Swaps in a nanobody against anti-sigma F factor

The target was anti-sigma F factor from Bacillota, a protein that restrains the sporulation sigma factor F. The site lay mainly on its beta strands, where hydrophobic and charged side chains sit close together, and extended to a neighbouring helix and loops. All structures and binding effects described here were predicted by computation, and none was measured.

Target sequence: MDYTYQGSICSDLGLVKNFVENILERLDKVIDDKDAIFEIKLIINELIINSIFHGNKYIESKKVQLGIELKNNKLVIYVKDEGTGIHYDFESYNPMELKCRGRGLVLVEGLSDELILDRNTVTAVKYLS

Starting nanobody sequence: QVQLQESGGGLVQAGGSLRLSCTASGRTIDRYAMGWFRQAPGKDREFVAAISGSGVYTDNAGSVKGRFTISRDNAKNTVYLQMNSLKPEDTAVYYCAATSSKVIIPGGNFDYWGQGTQVTVSS

Here is the predicted structure of the unmutated complex.
């Protein structure tokens, strides 16, 4: 079952609930597992909130872009903001970077099979059984 | 516990192409992020390319963007670096690297390293 979505939202927490619920209504049509839908909801919420708060600093004119791709039971969710992103150095990688972005990314890491932190884009990969 | 072995290095003329291979043993690498790094004489080791465990994400250093492509074949437990349009400044020892971390920062710290393979590009 294949699915793709591309969309964006302003950095306004008041808009997040409806934005996410509209996406979940579409995903629920292609994913039958209620536990998976709940976990996907948590991932999407935390990724968007992380970008609004840590990336865009609640600057409402700054956008958060969301992409979702489902193919062959591999779900890819990415969120891109307009912030400076996660800085890294080859010799100074620090697992505390995840904790510095708040407890939401720790939750996403726990619910995902893979989490990629590339500057102002965070990508979560989840294999659906 | 994963061991990495690079191959495919050698001497090539500028403008030529070369494909490096990195075969893993000890464990399957299907959930490992993999990377290629290089070190020229007298310089620090530098990032070249990375690919996530799923293959969903790839990245390249700016100096090789458009010329080098990283890929993986999990059935062969192998990662590749296709190098096109080679330049003398690409001359270096190329190292394969791996991490089992679920959290991947491209160009970040990798846990496992190969012995390296020499690539020499003549003008």
């Amino acid at each position: 079952m294949d699915y793709t979505y591309q969309g964006s939202i302003c950095s306004d927490l008041g808009l997040v609930k409806n934005f996410v619920e509209n996406i979940l209504e579409r995903l629920d049509k292609v994913i039958d597992d209620k536990d998976a839908i709940f976990e996907i909801k948590l991932i999407i919420n935390e990724l968007i909130i992380n970008s609004i708060f840590h990336g865009n600093k609640y600057i409402e004119s700054k956008k958060v872009q969301l992409g979702i791709e489902l193919k062959n039971n591999k779900l890819v969710i990415y969120v891109k903001d307009e912030g400076t992103g996660i800085h890294y150095d080859f010799e100074s990688y620090n697992p505390m970077e995840l904790k510095c972005r708040g407890r939401g990314l720790v939750l996403v890491e726990g619910l995902s099979d893979e989490l990629i932190l590339d500057r102002n884009t965070v990508t979560a990969v989840k294999y659906l059984s | 516990q994963v061991q990495l072995q690079e191959s495919g290095g050698g001497l090539v003329q500028a403008g030529g192409s070369l494909r490096l291979s990195c075969t893993a043993s000890g464990r399957t690498i299907d959930r490992y992020a993999m990377g290629w790094f290089r070190q020229a004489p007298g310089k620090d080791r530098e990032f070249v390319a990375a690919i996530s465990g799923s293959g969903v994400y790839t990245d390249n250093a700016g100096s090789v963007k458009g010329r080098f492509t990283i890929s993986r074949d999990n059935a062969k437990n192998t990662v590749y670096l296709q190098m096109n349009s080679l330049k003398p400044e690409d001359t270096a020892v190329y190292y394969c690297a791996a991490t089992s971390s679920k959290v991947i920062i491209p160009g970040g710290n990798f846990d496992y390293w190969g012995q390296g393979t020499q690539v020499t590009v003549s003008s």

Residues were numbered sequentially along each chain, without an antibody numbering scheme. In the starting model, the binder's CDR3 loop paired its backbone with the target strand at Leu115 and Leu117, while CDR2 lay over target Glu114, Ile116 and their neighbours. Each candidate was made from and compared with the parent, meaning the best design so far.

The first candidate carried p.Ser52Arg in CDR2, where the serine had rested against target Ile116. Predicted affinity fell sharply, and the starting design remained the parent. The variant could not be placed reliably on the target. A long arginine probably did not fit where the loop approached the strand so closely.

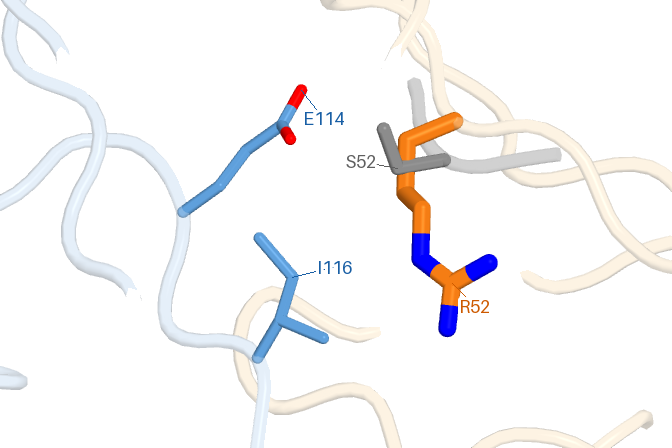
The p.Ser52Arg swap, with the old side chain in gray, the new one in orange and target Glu114 and Ile116 in blue. Dashes in these pictures mark polar contacts in a single prediction; only those that persist from model to model count as bonds in the text.

The next swap was p.Ser54Arg, at a CDR2 serine that hydrogen-bonded to target Glu114 through both backbone and side chain. It brought a large fall in predicted affinity and was dropped. No dependable binding arrangement emerged. Although arginine can pair with glutamate, the likely effect here was to remove a well-placed hydroxyl and crowd the loop.

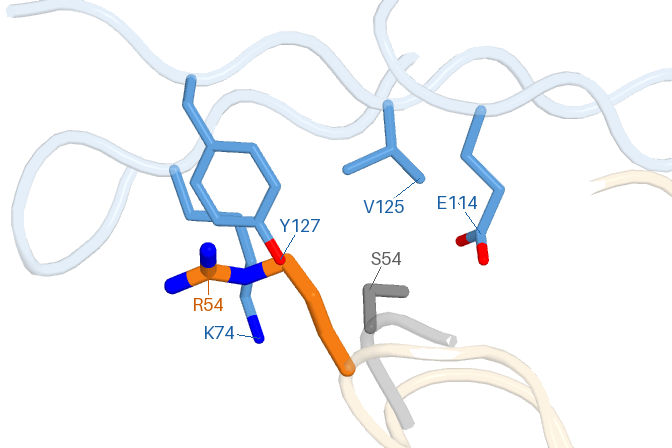
The p.Ser54Arg variant laid onto the parent's pose, with target Lys74, Glu114, Val125 and Tyr127.

Another candidate combined p.Ser54Pro with p.Asp59Tyr. Binder Ser54 had bonded to target Glu114, and Asp59, also in CDR2, had sat near the similarly negative target Asp118. Predicted affinity fell, so neither swap was kept. The binder's position was too uncertain to read contacts from. Proline lacks both the hydroxyl and the backbone NH of serine, which may have outweighed any relief of charge repulsion, but the swaps were not tested separately.

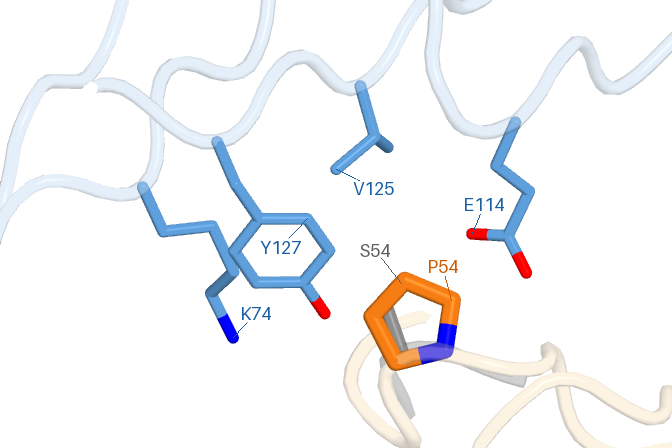
The p.Ser54Pro swap superimposed on the parent's pose, beside target Lys74, Glu114, Val125 and Tyr127.

The swaps p.Gly53Asp and p.Val56Tyr came together in CDR2. The glycine backbone had hydrogen-bonded to target Glu114, and the valine had lain against target Lys74, Val76 and Val125. Predicted affinity fell steeply and the parent stood. The model gave no trustworthy placement. An acid beside Glu114 or a large ring in the valine's space could each have been responsible.

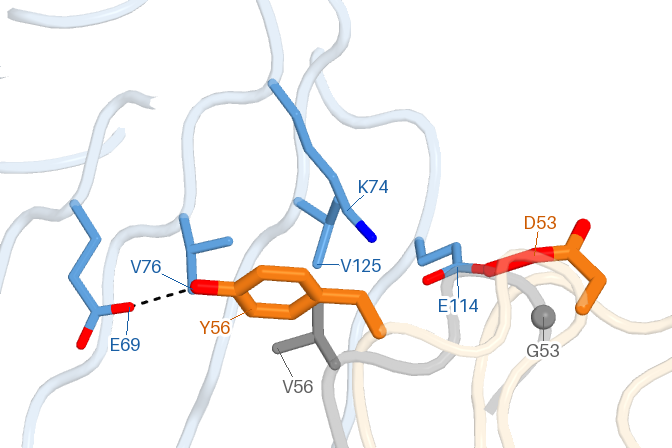
The p.Gly53Asp and p.Val56Tyr swaps, with target Glu69, Lys74, Val76, Glu114 and Val125.

The following candidate paired p.Arg31Lys in CDR1 with p.Ile105Thr in CDR3. The arginine had formed a salt bridge with target Asp113 and touched Tyr127, while the isoleucine had contacted target Tyr88, Tyr93 and Leu117. Predicted affinity rose, and this candidate became the parent. Binder Lys31 made no lasting contact, and Thr105 retained target Tyr88 and Leu117. Elsewhere, binder Ser52 left target Ile116, binder Tyr57 lost its hydrogen bond to target Asp118, and binder Asp59 was no longer near that acid. Reduced repulsion may have helped, but the contacts, mostly losses, did not clearly explain the rise, and neither swap could be credited alone.

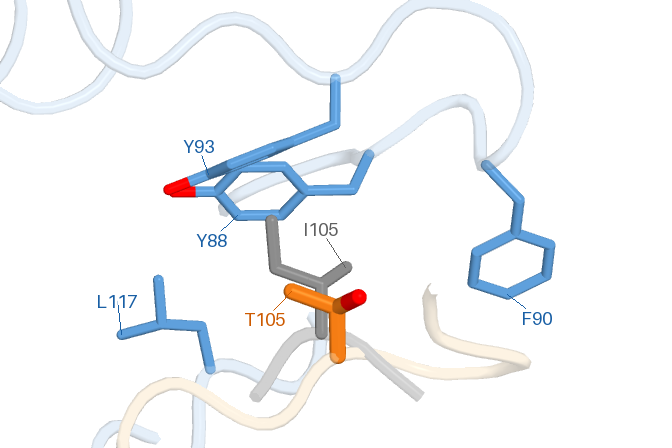
The p.Ile105Thr swap, with target Tyr88, Phe90, Tyr93 and Leu117.

On that parent, p.Val103Leu and p.Pro106Ala were made in CDR3. The valine had touched target Glu109 and Leu117, and the proline target Phe90 and Asp118. The pair was set aside after a fall in predicted affinity. Binder Leu103 met target Leu115 and Leu117 but no longer Glu109, and Ala106 only grazed target Leu117. The cost may have come from losing the proline's surface and stiffness, from accommodating the larger leucine, or from both.

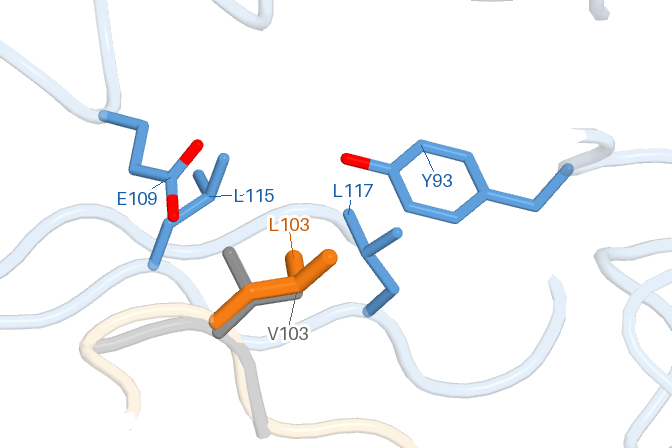
The p.Val103Leu swap, with target Tyr93, Glu109, Leu115 and Leu117.

Next came p.Ser52His with p.Asn109Glu. In this parent, binder Ser52 hydrogen-bonded to target Glu114, and Asn109 in CDR3 brushed target Phe90 and Tyr93. Predicted affinity fell a long way, and both swaps were discarded. The complex had no well-defined arrangement. Crowding at position 52 would agree with the earlier arginine result, though the new glutamate could also have contributed.

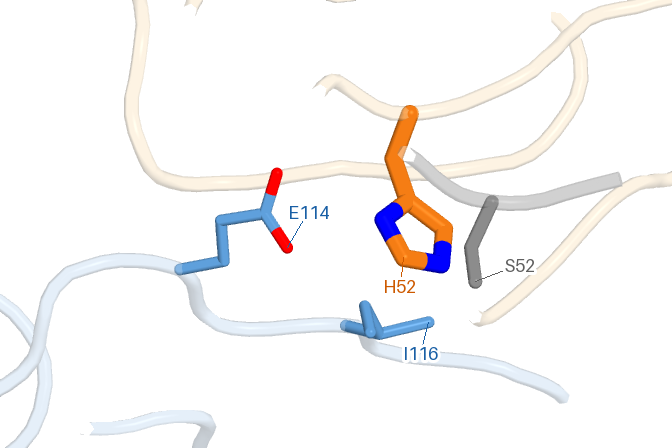
The p.Ser52His swap, with target Glu114 and Ile116.

The swap p.Ile104Arg changed the CDR3 residue whose backbone paired with target Leu115 and Leu117 and whose side chain lay on Ile116. Predicted affinity fell, leaving the parent in place. Arginine preserved those contacts, and binder Tyr57 regained its bond to target Asp118. However, binder Ser52 lost its bond to target Glu114, and binder Val56 came away from target Val76 and Val125. The longer, charged side chain seemed to unsettle the neighbouring CDR2.

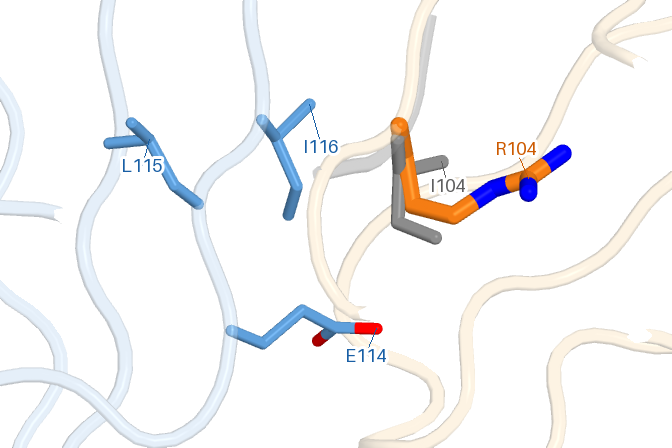
The p.Ile104Arg swap, with target Glu114, Leu115 and Ile116.

In CDR2, p.Gly55Glu replaced a glycine that had no persistent contact with the target. Predicted affinity rose, and the swap was carried into the new parent. The glutamate found no stable partner either, and binder Tyr57 stopped resting against target Asp118. The contacts did not explain the gain. An effect on loop shape or a longer-range attraction to target Lys74 was possible.

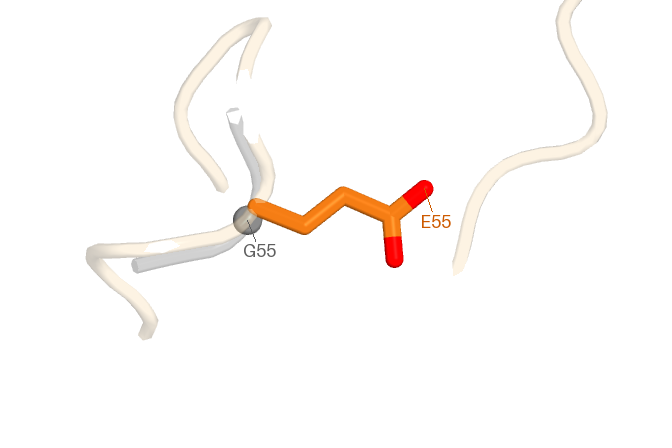
The p.Gly55Glu swap, with no target residue near enough to be drawn.

The swap p.Ala33Arg altered a CDR1 alanine that made no regular contact with the target. With a rise in predicted affinity, this candidate took over as parent. Arg33 itself did not settle against the target, but binder Tyr57 recovered both its packing and its hydrogen bond with target Asp118, while binder Val103 lost target Leu117. The arginine may have acted indirectly, by adjusting nearby loops or by adding positive charge opposite an acidic strand.

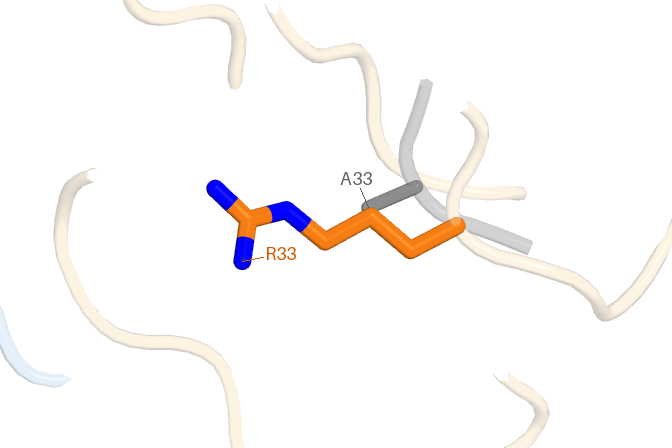
The p.Ala33Arg swap, with no target residue within drawing distance.

A further candidate joined p.Ser52Lys to p.Pro106Phe. The serine had bonded to target Glu114, and the proline had leaned on target Asp118. Predicted affinity fell heavily, and neither was retained. The binder shifted, with Lys52 forming a salt bridge to target Glu114 and Phe106 lying on target Ile116. Binder Arg33 and Glu55 gained salt bridges to target Glu114 and Lys74, respectively, and framework Phe37 met target Phe90. Yet the backbone bonds from binder Gly53 and Ser54 to the target disappeared. The new charge pairs apparently could not replace the close seating of CDR2, although either swap might have caused the shift.

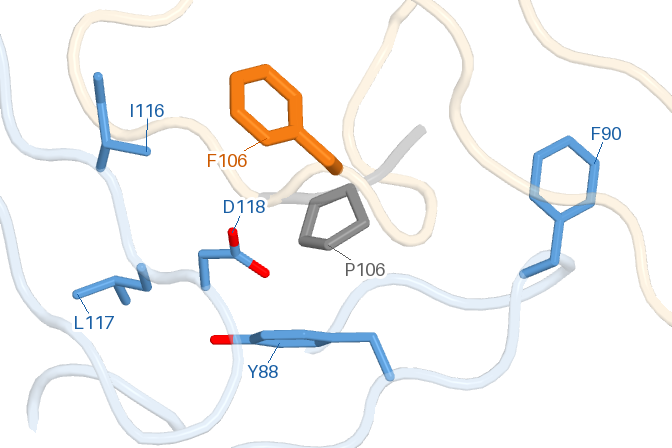
The p.Pro106Phe swap, with target Tyr88, Phe90, Ile116, Leu117 and Asp118.

The swaps p.Val56Asp and p.Val103Trp were then combined. Binder Val56 had covered target Val76, Ile116 and Val125, and binder Val103 had touched target Glu109. The fall in predicted affinity was large, and the parent was kept. Asp56 made a salt bridge with target Lys74, and Trp103 reached target Leu98, Leu105, Val106, Glu109, Leu115 and Leu117, while binder Ser52 lost its bond to target Glu114. Putting a charge in place of the valine on a hydrophobic patch was a plausible cost. The tryptophan's own effect remained unknown, despite its broad contact.

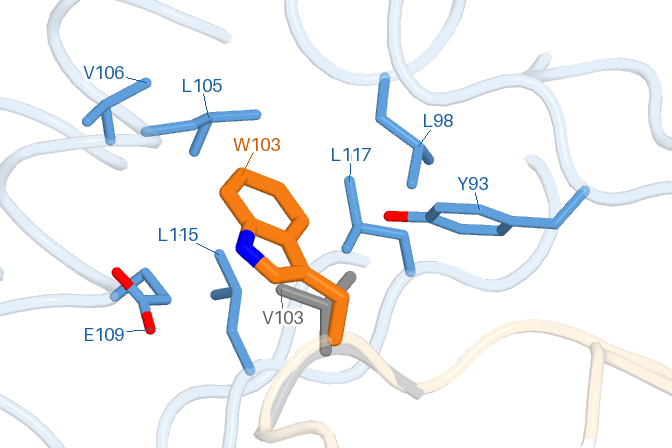
The p.Val103Trp swap, with target Tyr93, Leu98, Leu105, Val106, Glu109, Leu115 and Leu117.

With p.Ser54Gly, the candidate changed a serine whose backbone bonded to target Lys74 and Glu114 and whose hydroxyl also bonded to Glu114. Predicted affinity fell sharply, so the serine stayed. Glycine kept the backbone bonds, but the hydroxyl bond was gone, binder Ser52 lost target Glu114, and binder Val56 lost target Ile116 and Val125. Taken with the arginine and proline candidates, this suggested that serine both fitted the space and held the surrounding loop in position.

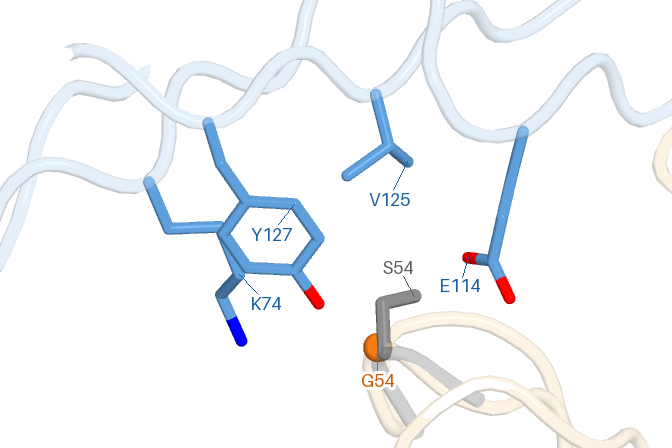
The p.Ser54Gly swap, with target Lys74, Glu114, Val125 and Tyr127.

The swap p.Ser52Gly made the same change at the other serine bonded to target Glu114. Predicted affinity fell, though less severely, and the swap was not adopted. Gly52 only skimmed Glu114, and binder Tyr57 lost its hold on target Asp118. New contacts from binder Ser54 to target Val125 and from binder Val103 to target Leu117 did not compensate. Position 52 appeared to benefit from a hydroxyl and to tolerate its removal better than added bulk.

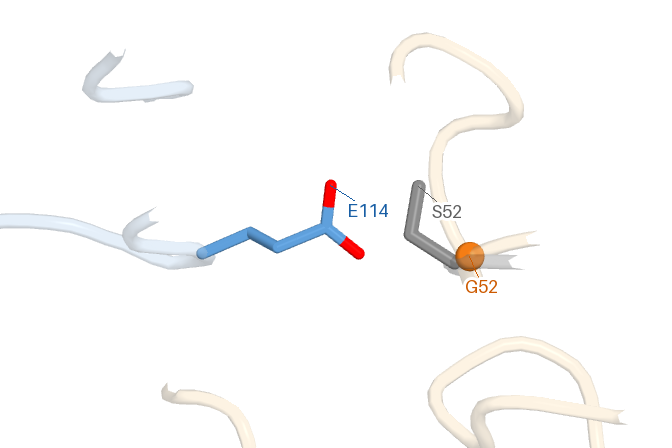
The p.Ser52Gly swap, with target Glu114.

In CDR3, p.Pro106Arg replaced the proline that lay against target Asp118. Predicted affinity fell, and the proline was retained. The arginine ended up near the positively charged target Arg119, and binder Tyr57 lost its hydrogen bond to Asp118. Repulsion probably contributed, but the falls in the alanine and phenylalanine candidates were also consistent with a need for proline's compact, rigid ring.

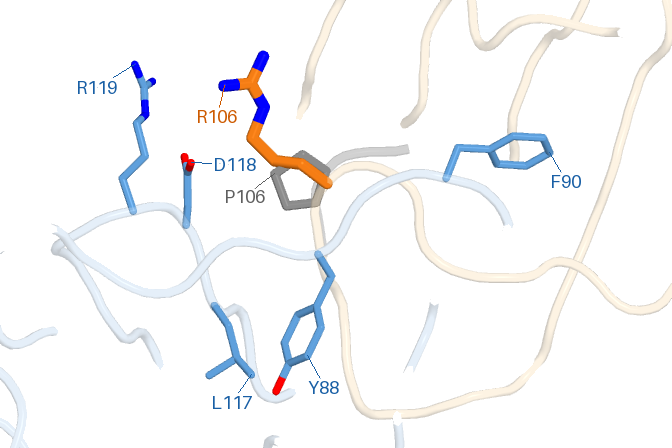
The p.Pro106Arg swap, with target Tyr88, Phe90, Leu117, Asp118 and Arg119.

The swap p.Tyr57Phe changed a CDR2 tyrosine that lay on target Ile116 and Asp118 and hydrogen-bonded to the latter. Predicted affinity held about level, and the parent was unchanged. Phenylalanine kept the ring contacts without the hydrogen bond, and binder Val103 regained target Leu117. The hydroxyl therefore seemed to add little, perhaps because water could satisfy the aspartate equally well.

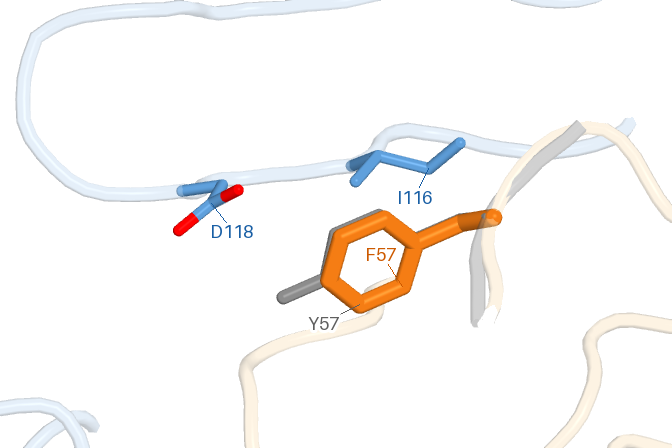
The p.Tyr57Phe swap, with target Ile116 and Asp118.

The best design overall carried p.Arg31Lys, p.Ala33Arg, p.Gly55Glu and p.Ile105Thr. Its predicted affinity was far above that of the start, and its interface was modelled with confidence.

Final nanobody sequence: QVQLQESGGGLVQAGGSLRLSCTASGRTIDKYRMGWFRQAPGKDREFVAAISGSEVYTDNAGSVKGRFTISRDNAKNTVYLQMNSLKPEDTAVYYCAATSSKVITPGGNFDYWGQGTQVTVSS

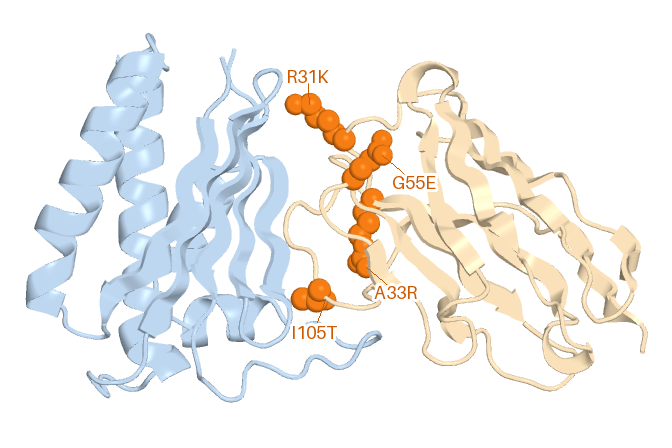
The whole final complex, with the target in pale blue, the binder in pale orange and the side chains that differ from the start as orange spheres.

The predictions favored a binder with CDR2 seated closely around target Glu114. That meant small hydroxyl side chains at binder positions 52 and 54, with the backbone of Gly53 bonding between them. It also meant a compact hydrophobic residue at 56 over target Val76, Ile116 and Val125, although positions 53 and 56 were changed only in paired swaps. At 57, tyrosine and phenylalanine served about equally.

In CDR3, the predictions favored keeping the backbone pairing of binder Lys102 and Ile104 with the target strand, with isoleucine preferred to arginine at 104 and proline preferred at 106. Val103 and Thr105 completed that surface, though neither was tested alone. The single swaps that raised predicted affinity, arginine at 33 and glutamate at 55, lay outside the direct contacts, which made the rim of the interface the more promising place for change. The predictions argued against enlarging or removing the serine side chains, putting charges at 56, 104 or 106, and accepting new salt bridges or broader contact at the expense of the CDR2 hydrogen bonds to Glu114.